Minibinder variants against the S1 motif domain of translation initiation factor 2 subunit alpha

The target is the S1 motif domain of translation initiation factor 2 subunit alpha from Archaeoglobus fulgidus.

Target sequence: GEIVIGTVKRVLDFGAFVSLDEYEGREGMVHISEVASGWIKDIREHVKKGQKVICKVLDVNPKRGHIDLSIK

Starting binder sequence: NRYLRKISKYINSLIEEIKEAEEEGDSEEDILTLKLGLKAAKLYLKLAKQGSPETAAEIVMEKIKGQSEVALMFEHMVKAVLQ

Here is the predicted structure of the unmutated complex.
């Protein structure tokens, strides 16, 4: 549930890797279904590499700090 | 098969992203994660052609469950395939 600021690092057809600005070295992933409300035809119309995003933390992997995120 | 087309599309997307990551000088760890995800996706496609996408996903996930980053990426791909 935590709200964090991230930077989009990589965009794939099924999701995006996001580095967490407030947690140096930490990275998460946003599933395409979590990018915007409603149906998304092309993830790249909604996010692009380098974009600042406000994310909600959905789940945390304690070993690596990799994090499941939502932008919607 | 719609599933097979989606898996193939995602494999191609990963191939292109790996090329970009290498050109941009991303960390070896980040590139390895993408490459392992690509390997998992290729196995997923192969097994899905032979059976069901659900059974294929279970088999691949069992092989990669100890690699939490790769498993997360693969799980996201499978969710998108079945959506």
């Amino acid at each position: 549930g935590e709200i964090v600021i991230g930077t989009v690092k990589r965009v794939l057809d099924f999701g995006a890797f996001v580095s967490l600005d407030e947690y140096e070295g930490r990275e998460g992933m946003v599933h395409i279904s979590e990018v915007a409300s409603g149906w998304i035809k092309d993830i790249r119309e909604h996010v692009k590499k380098g974009q600042k995003v406000i994310c909600k933390v959905l789940d945390v992997n304690p070993k690596r700090g990799h994090i499941d995120l939502s932008i919607k | 098969n719609r599933y097979l087309r989606k898996i193939s599309k995602y494999i191609n997307s990963l191939i292109e992203e790996i090329k970009e990551a290498e050109e941009e000088g991303d960390s070896e760890e980040d590139i390895l994660t993408l490459k392992l995800g690509l390997k998992a996706a290729k196995l997923y496609l192969k097994l899905a052609k032979q059976g069901s996408p659900e059974t294929a996903a279970e088999i691949v996930m069992e092989k990669i469950k100890g690699q939490s980053e790769v498993a997360l990426m693969f799980e996201h791909m499978v969710k998108a395939v079945l959506q």

All structures and effects described here are computed predictions, not measurements, and real binding may differ.

The first mutant combines E20Q in helix 1 with D30N in helix 2. The predicted binding outcome, with the starting design as parent, is a large loss. In the parent, binder Glu20 grazes target Arg10, and binder Asp30 lies near the like-charged target Glu27. The mutant cannot be placed reliably on the target. Removing negative charge around Arg10 may cost more than any repulsion it relieves, but the replacements cannot be judged separately. Neither is kept.

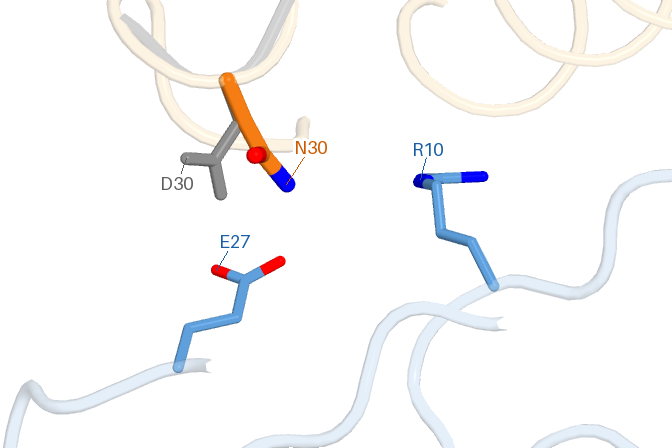
D30N overlaid on the parent's pose, with the old side chain in gray, the new one in orange, and target Arg10 and Glu27 in blue. Each close-up shows one of several predicted models, with close polar atoms joined by dashes; the description keeps to bonds found in a majority of the models.

A80R, when placed in helix 4 of the parent, shifts predicted binding very unfavorably. Binder Ala80 makes a backbone hydrogen bond to target His31, whereas the arginine mutant has no dependable binding arrangement. The helix probably comes too close to the target here to accommodate a long, charged side chain. Ala80 stays.

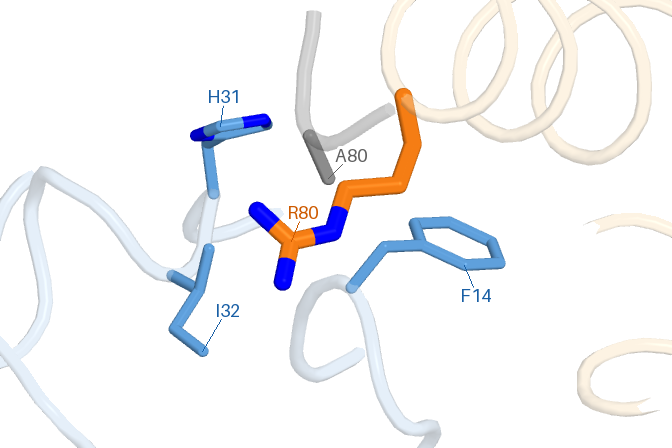
A80R beside target Phe14, His31 and Ile32.

E75R, also in helix 4, is predicted to make the design a tighter binder than the parent. Binder Glu75 has no consistent partner, while Arg75 forms a salt bridge with target Asp68, so the charge reversal appears to suit this acidic spot. Binder His76 gives up its hydrogen bond to Asp68, but binder Asp30 gains a salt bridge to target Arg10, and the backbone of binder Ser68 bonds to target His66. This mutant becomes the parent.

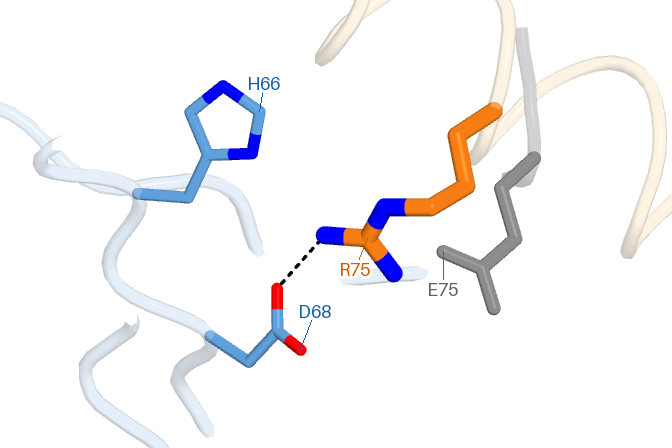
E75R with target His66 and Asp68.

For S13H in helix 1 together with H76S in helix 4, the computed verdict is strongly destabilizing for binding. Binder His13 keeps the serine's packing and hydrogen bond at target Asp13 and also reaches Leu12. Binder Ser76 still touches target Phe14 and Met29 and bonds to the Phe14 backbone, but loses the histidine's contacts with target His31. A serine may leave this site underfilled, although His13 could share the blame. Both are dropped.

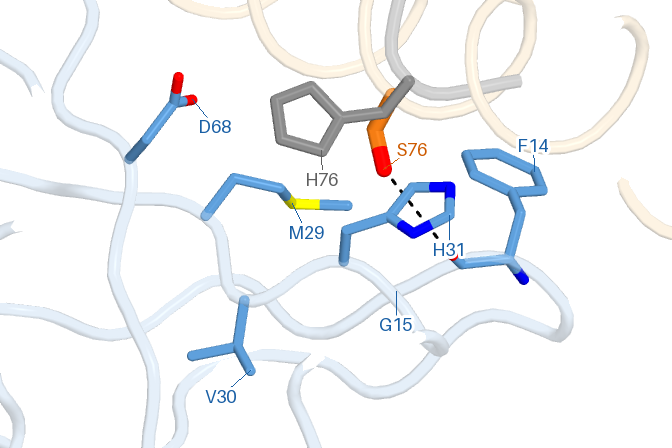
H76S among target Phe14, Met29, Val30, His31 and Asp68.

The predicted outcome for E17N in helix 1, compared with the parent, is a gain in binding. Binder Glu17 forms a salt bridge with target Arg10 and rests against Arg10 and Leu12. Asn17 keeps that packing and trades the bridge for hydrogen bonds to Arg10 and the backbone of target Val11. The shorter amide seems a better match for this strand, even though binder Asp30 loses its bridge to Arg10. E17N is carried forward.

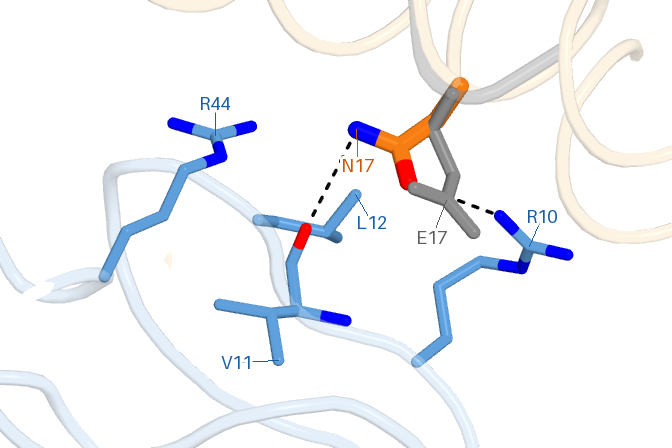
E17N with target Arg10, Val11, Leu12 and Arg44.

L14I in helix 1 and H76Y in helix 4, placed together in the parent, shift modelled binding favorably. Binder residue 14 moves its packing from target Leu12 to Phe14. Binder Tyr76 retains the histidine's contacts with target Phe14, Met29 and His31, extends to Val30 and Asp68, and hydrogen bonds to Asp68 and the Met29 backbone. Binder Glu20 also gains a salt bridge to target Arg10. Fuller packing around Phe14 may explain the gain, which cannot be assigned to either replacement alone. Both are kept.

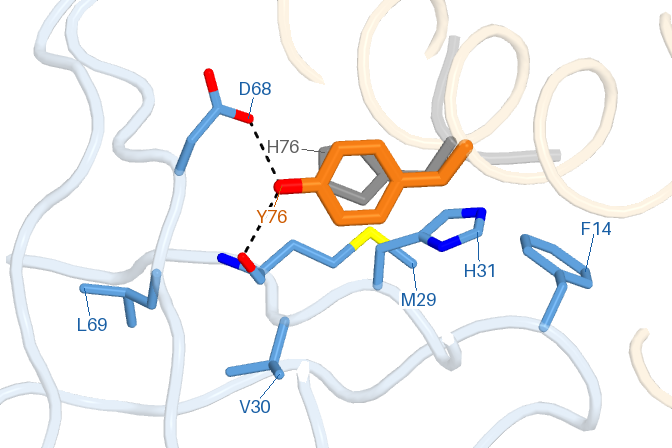
H76Y among target Phe14, Met29, Val30, His31 and Asp68.

Y76V is expected to make the design a looser binder than the parent. Binder Val76 still meets target Phe14, Met29 and His31, but lacks the tyrosine's hydrogen bonds and its reach to Val30 and Asp68. A short, branched side chain probably fills the site less well than a ring, and valine is also less suited to a helix. Tyr76 stays.

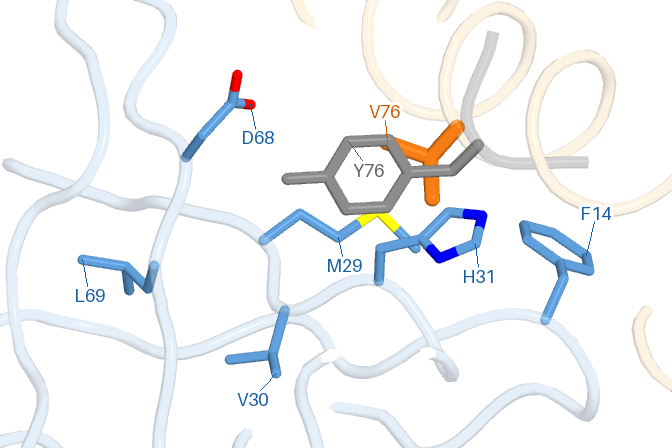
Y76V with target Phe14, Met29, Val30, His31 and Asp68.

The next mutant pairs Y10N in helix 1 with Y76H, and the predicted verdict is destabilizing for binding. Binder Tyr10 lies against target Asp13 and Phe14, while Asn10 touches only Phe14. Binder His76 loses the tyrosine's side-chain hydrogen bonds and its packing against target Val30 and Asp68. Both replacements shrink a side chain next to Phe14, which may explain the loss, though this mutant does not separate them. Neither is kept.

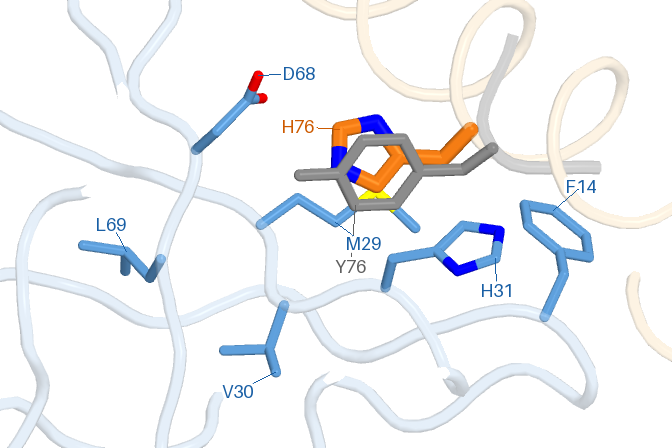
Y76H with target Phe14, Met29, Val30, His31 and Asp68.

For E20Y in helix 1 with K79L in helix 4, the computed binding outcome against the parent is a large loss. Binder Leu79 rests on target His31 as the lysine does. Binder Tyr20 finds no lasting partner in place of the glutamate's salt bridge to target Arg10, and binder Asn17 and Glu24 lose their polar links to that arginine too. Disruption around Arg10 is a plausible cause, but K79L may contribute. The parent is unchanged.

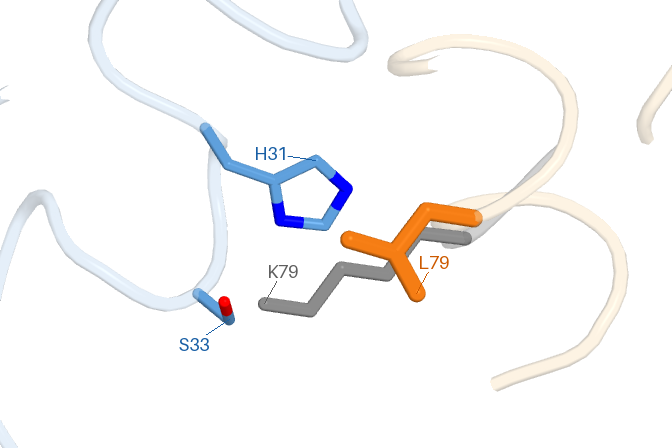
K79L beside target His31 and Ser33.

L34I, introduced into helix 2 of the parent, shifts predicted binding sharply for the worse. Both side chains lie against target Arg10, but with isoleucine that arginine loses its salt bridges to binder Glu20 and Glu24 and its backbone hydrogen bond with binder Asn17. Leucine's shape may hold Arg10 where these partners can reach it, so that merely moving the branch point is costly. Leu34 is retained.

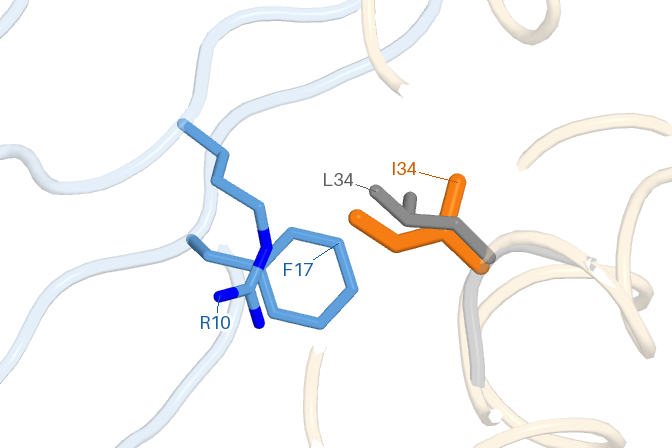
L34I with target Arg10 and Phe17.

K9Q in helix 1 with A71I in helix 4 is predicted to make the binder neither tighter nor looser than the parent. Binder Gln9 hydrogen bonds to target Asp13, where the lysine packs against it. Binder residue 71 does not consistently engage the target as either alanine or isoleucine. Both positions appear tolerant, although opposing effects could cancel. Neither replacement is adopted.

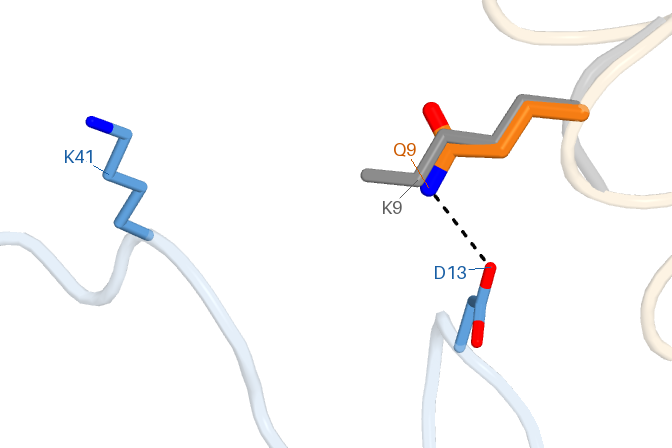
K9Q with target Asp13 and Lys41.

For E69K in helix 4 with Q83M at the C-terminus, the modelled verdict is stabilizing for binding. Binder Glu69 has no stable contact in the parent, whereas Lys69 lies against target Phe17 and forms a salt bridge with Glu27. Binder residue 83 only brushes the target around His31 and Ser33 in either form. Binder Asp26 also gains a salt bridge to target Lys49. The contacts point to charge matching at position 69, though that replacement is not tested alone. Both enter the parent.

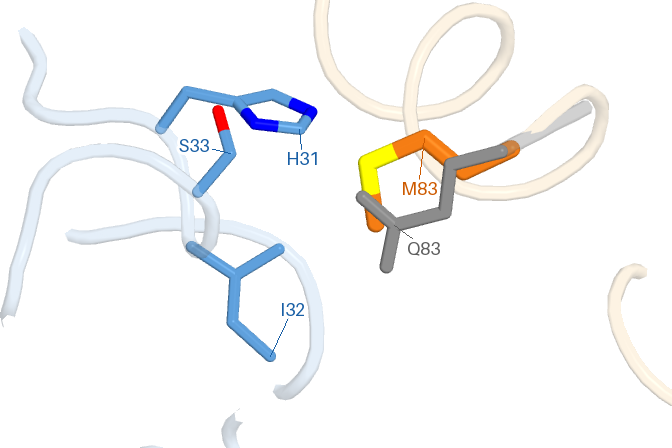
Q83M beside target His31, Ile32 and Ser33.

The expected binding outcome for A21T in helix 1, relative to the parent, is a loss. Alanine and threonine both make only glancing contact with target Arg10. In the mutant, however, Arg10 pairs with binder Asp30 and loses polar links to binder Asn17, Glu20 and Glu24. The added bulk may nudge the arginine away from its helix 1 partners. Ala21 stays.

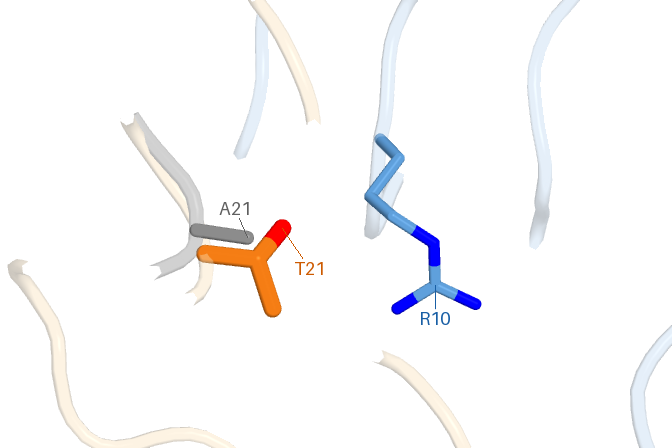
A21T next to target Arg10.

Y76H, placed alone in the parent, leaves predicted binding about where it was. Binder His76 keeps the packing against target Phe14, Met29 and His31 and the backbone hydrogen bond to His31, while the tyrosine's additional contacts disappear. A ring of either kind therefore seems sufficient. This suggests that Y10N drives the earlier loss with Y76H, and that L14I may matter in the gain with H76Y, although the parents differ. Tyr76 is retained.

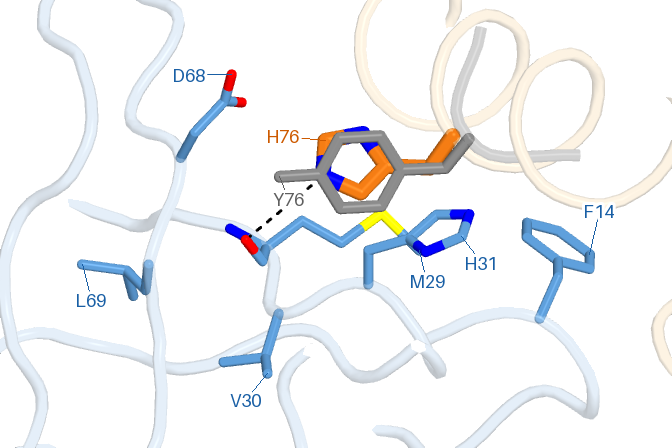
Y76H among target Phe14, Met29, Val30, His31, Asp68 and Leu69.

S68Y in helix 4 is expected to give a binder neither tighter nor looser than the parent. Binder Ser68 touches target Arg64 and hydrogen bonds to its backbone. Tyr68 packs against both Arg64 and target His66, with a backbone hydrogen bond to His66 instead. The exchange looks roughly even, and Ser68 stays.

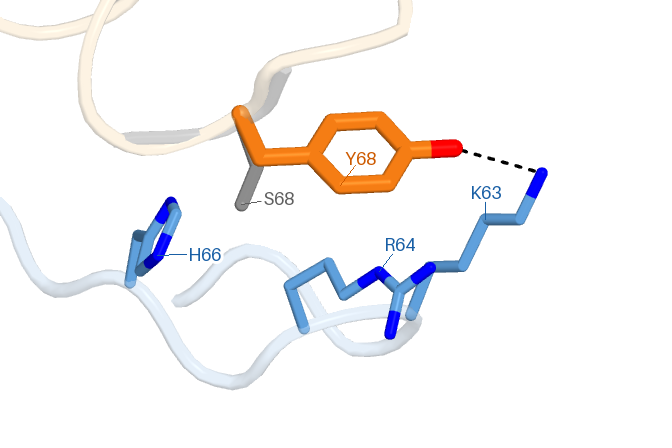
S68Y with target Lys63, Arg64 and His66.

For A21W in helix 1, the computed verdict is destabilizing for binding. Binder Trp21 packs against target Arg10, which the alanine hardly reaches. However, binder Asn17 loses its hydrogen bond to Arg10, and binder Lys9 and Ser13 lose contacts with target Asp13. As with threonine, extra bulk here seems to disturb the polar contacts of helix 1. The replacement is dropped.

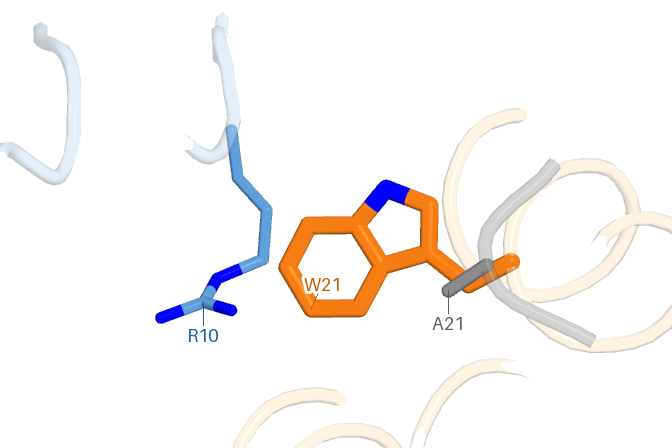
A21W next to target Arg10.

The best design overall carries L14I, E17N, E69K, E75R, H76Y and Q83M. It is predicted to bind far better than the starting design, and its interface is modelled with confidence.

Final binder sequence: NRYLRKISKYINSIIENIKEAEEEGDSEEDILTLKLGLKAAKLYLKLAKQGSPETAAEIVMEKIKGQSKVALMFRYMVKAVLM

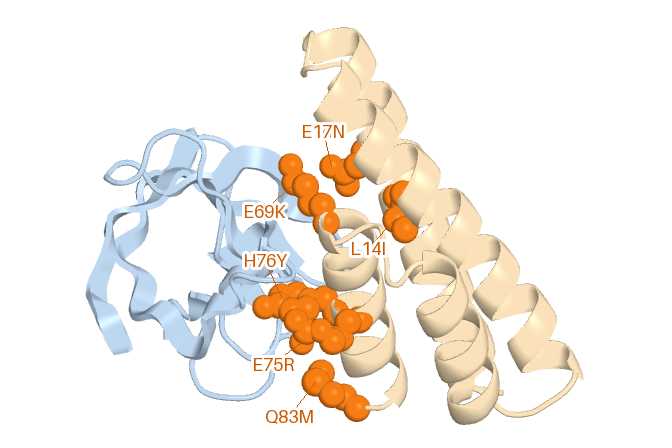
The final complex, with the target in pale blue, the binder in pale orange, and side chains that differ from the start as orange spheres.

The predictions favor a binder that covers the target's hydrophobic patch of Leu12, Phe14, Phe17 and Met29. Binder Tyr10, Ile14 and Tyr76 do this along with Leu72, Met73 and Met77, although those three are never varied. Binder position 76 does best with a ring, either tyrosine or histidine, and mutants carrying valine or serine there fare worse. Position 80, close against target His31, favors a small alanine over arginine. Around the patch, positive side chains at binder positions 75 and, less certainly, 69 suit target Asp68 and Glu27.

At target Arg10, the predictions favor an intact set of binder partners: an amide at 17, acidic side chains at 20, 24 and 26, leucine at 34 and a small residue at 21. They argue against adding bulk at 21, using isoleucine at 34, or neutralizing 20 and 30 together, even where the new side chain keeps or adds a contact of its own.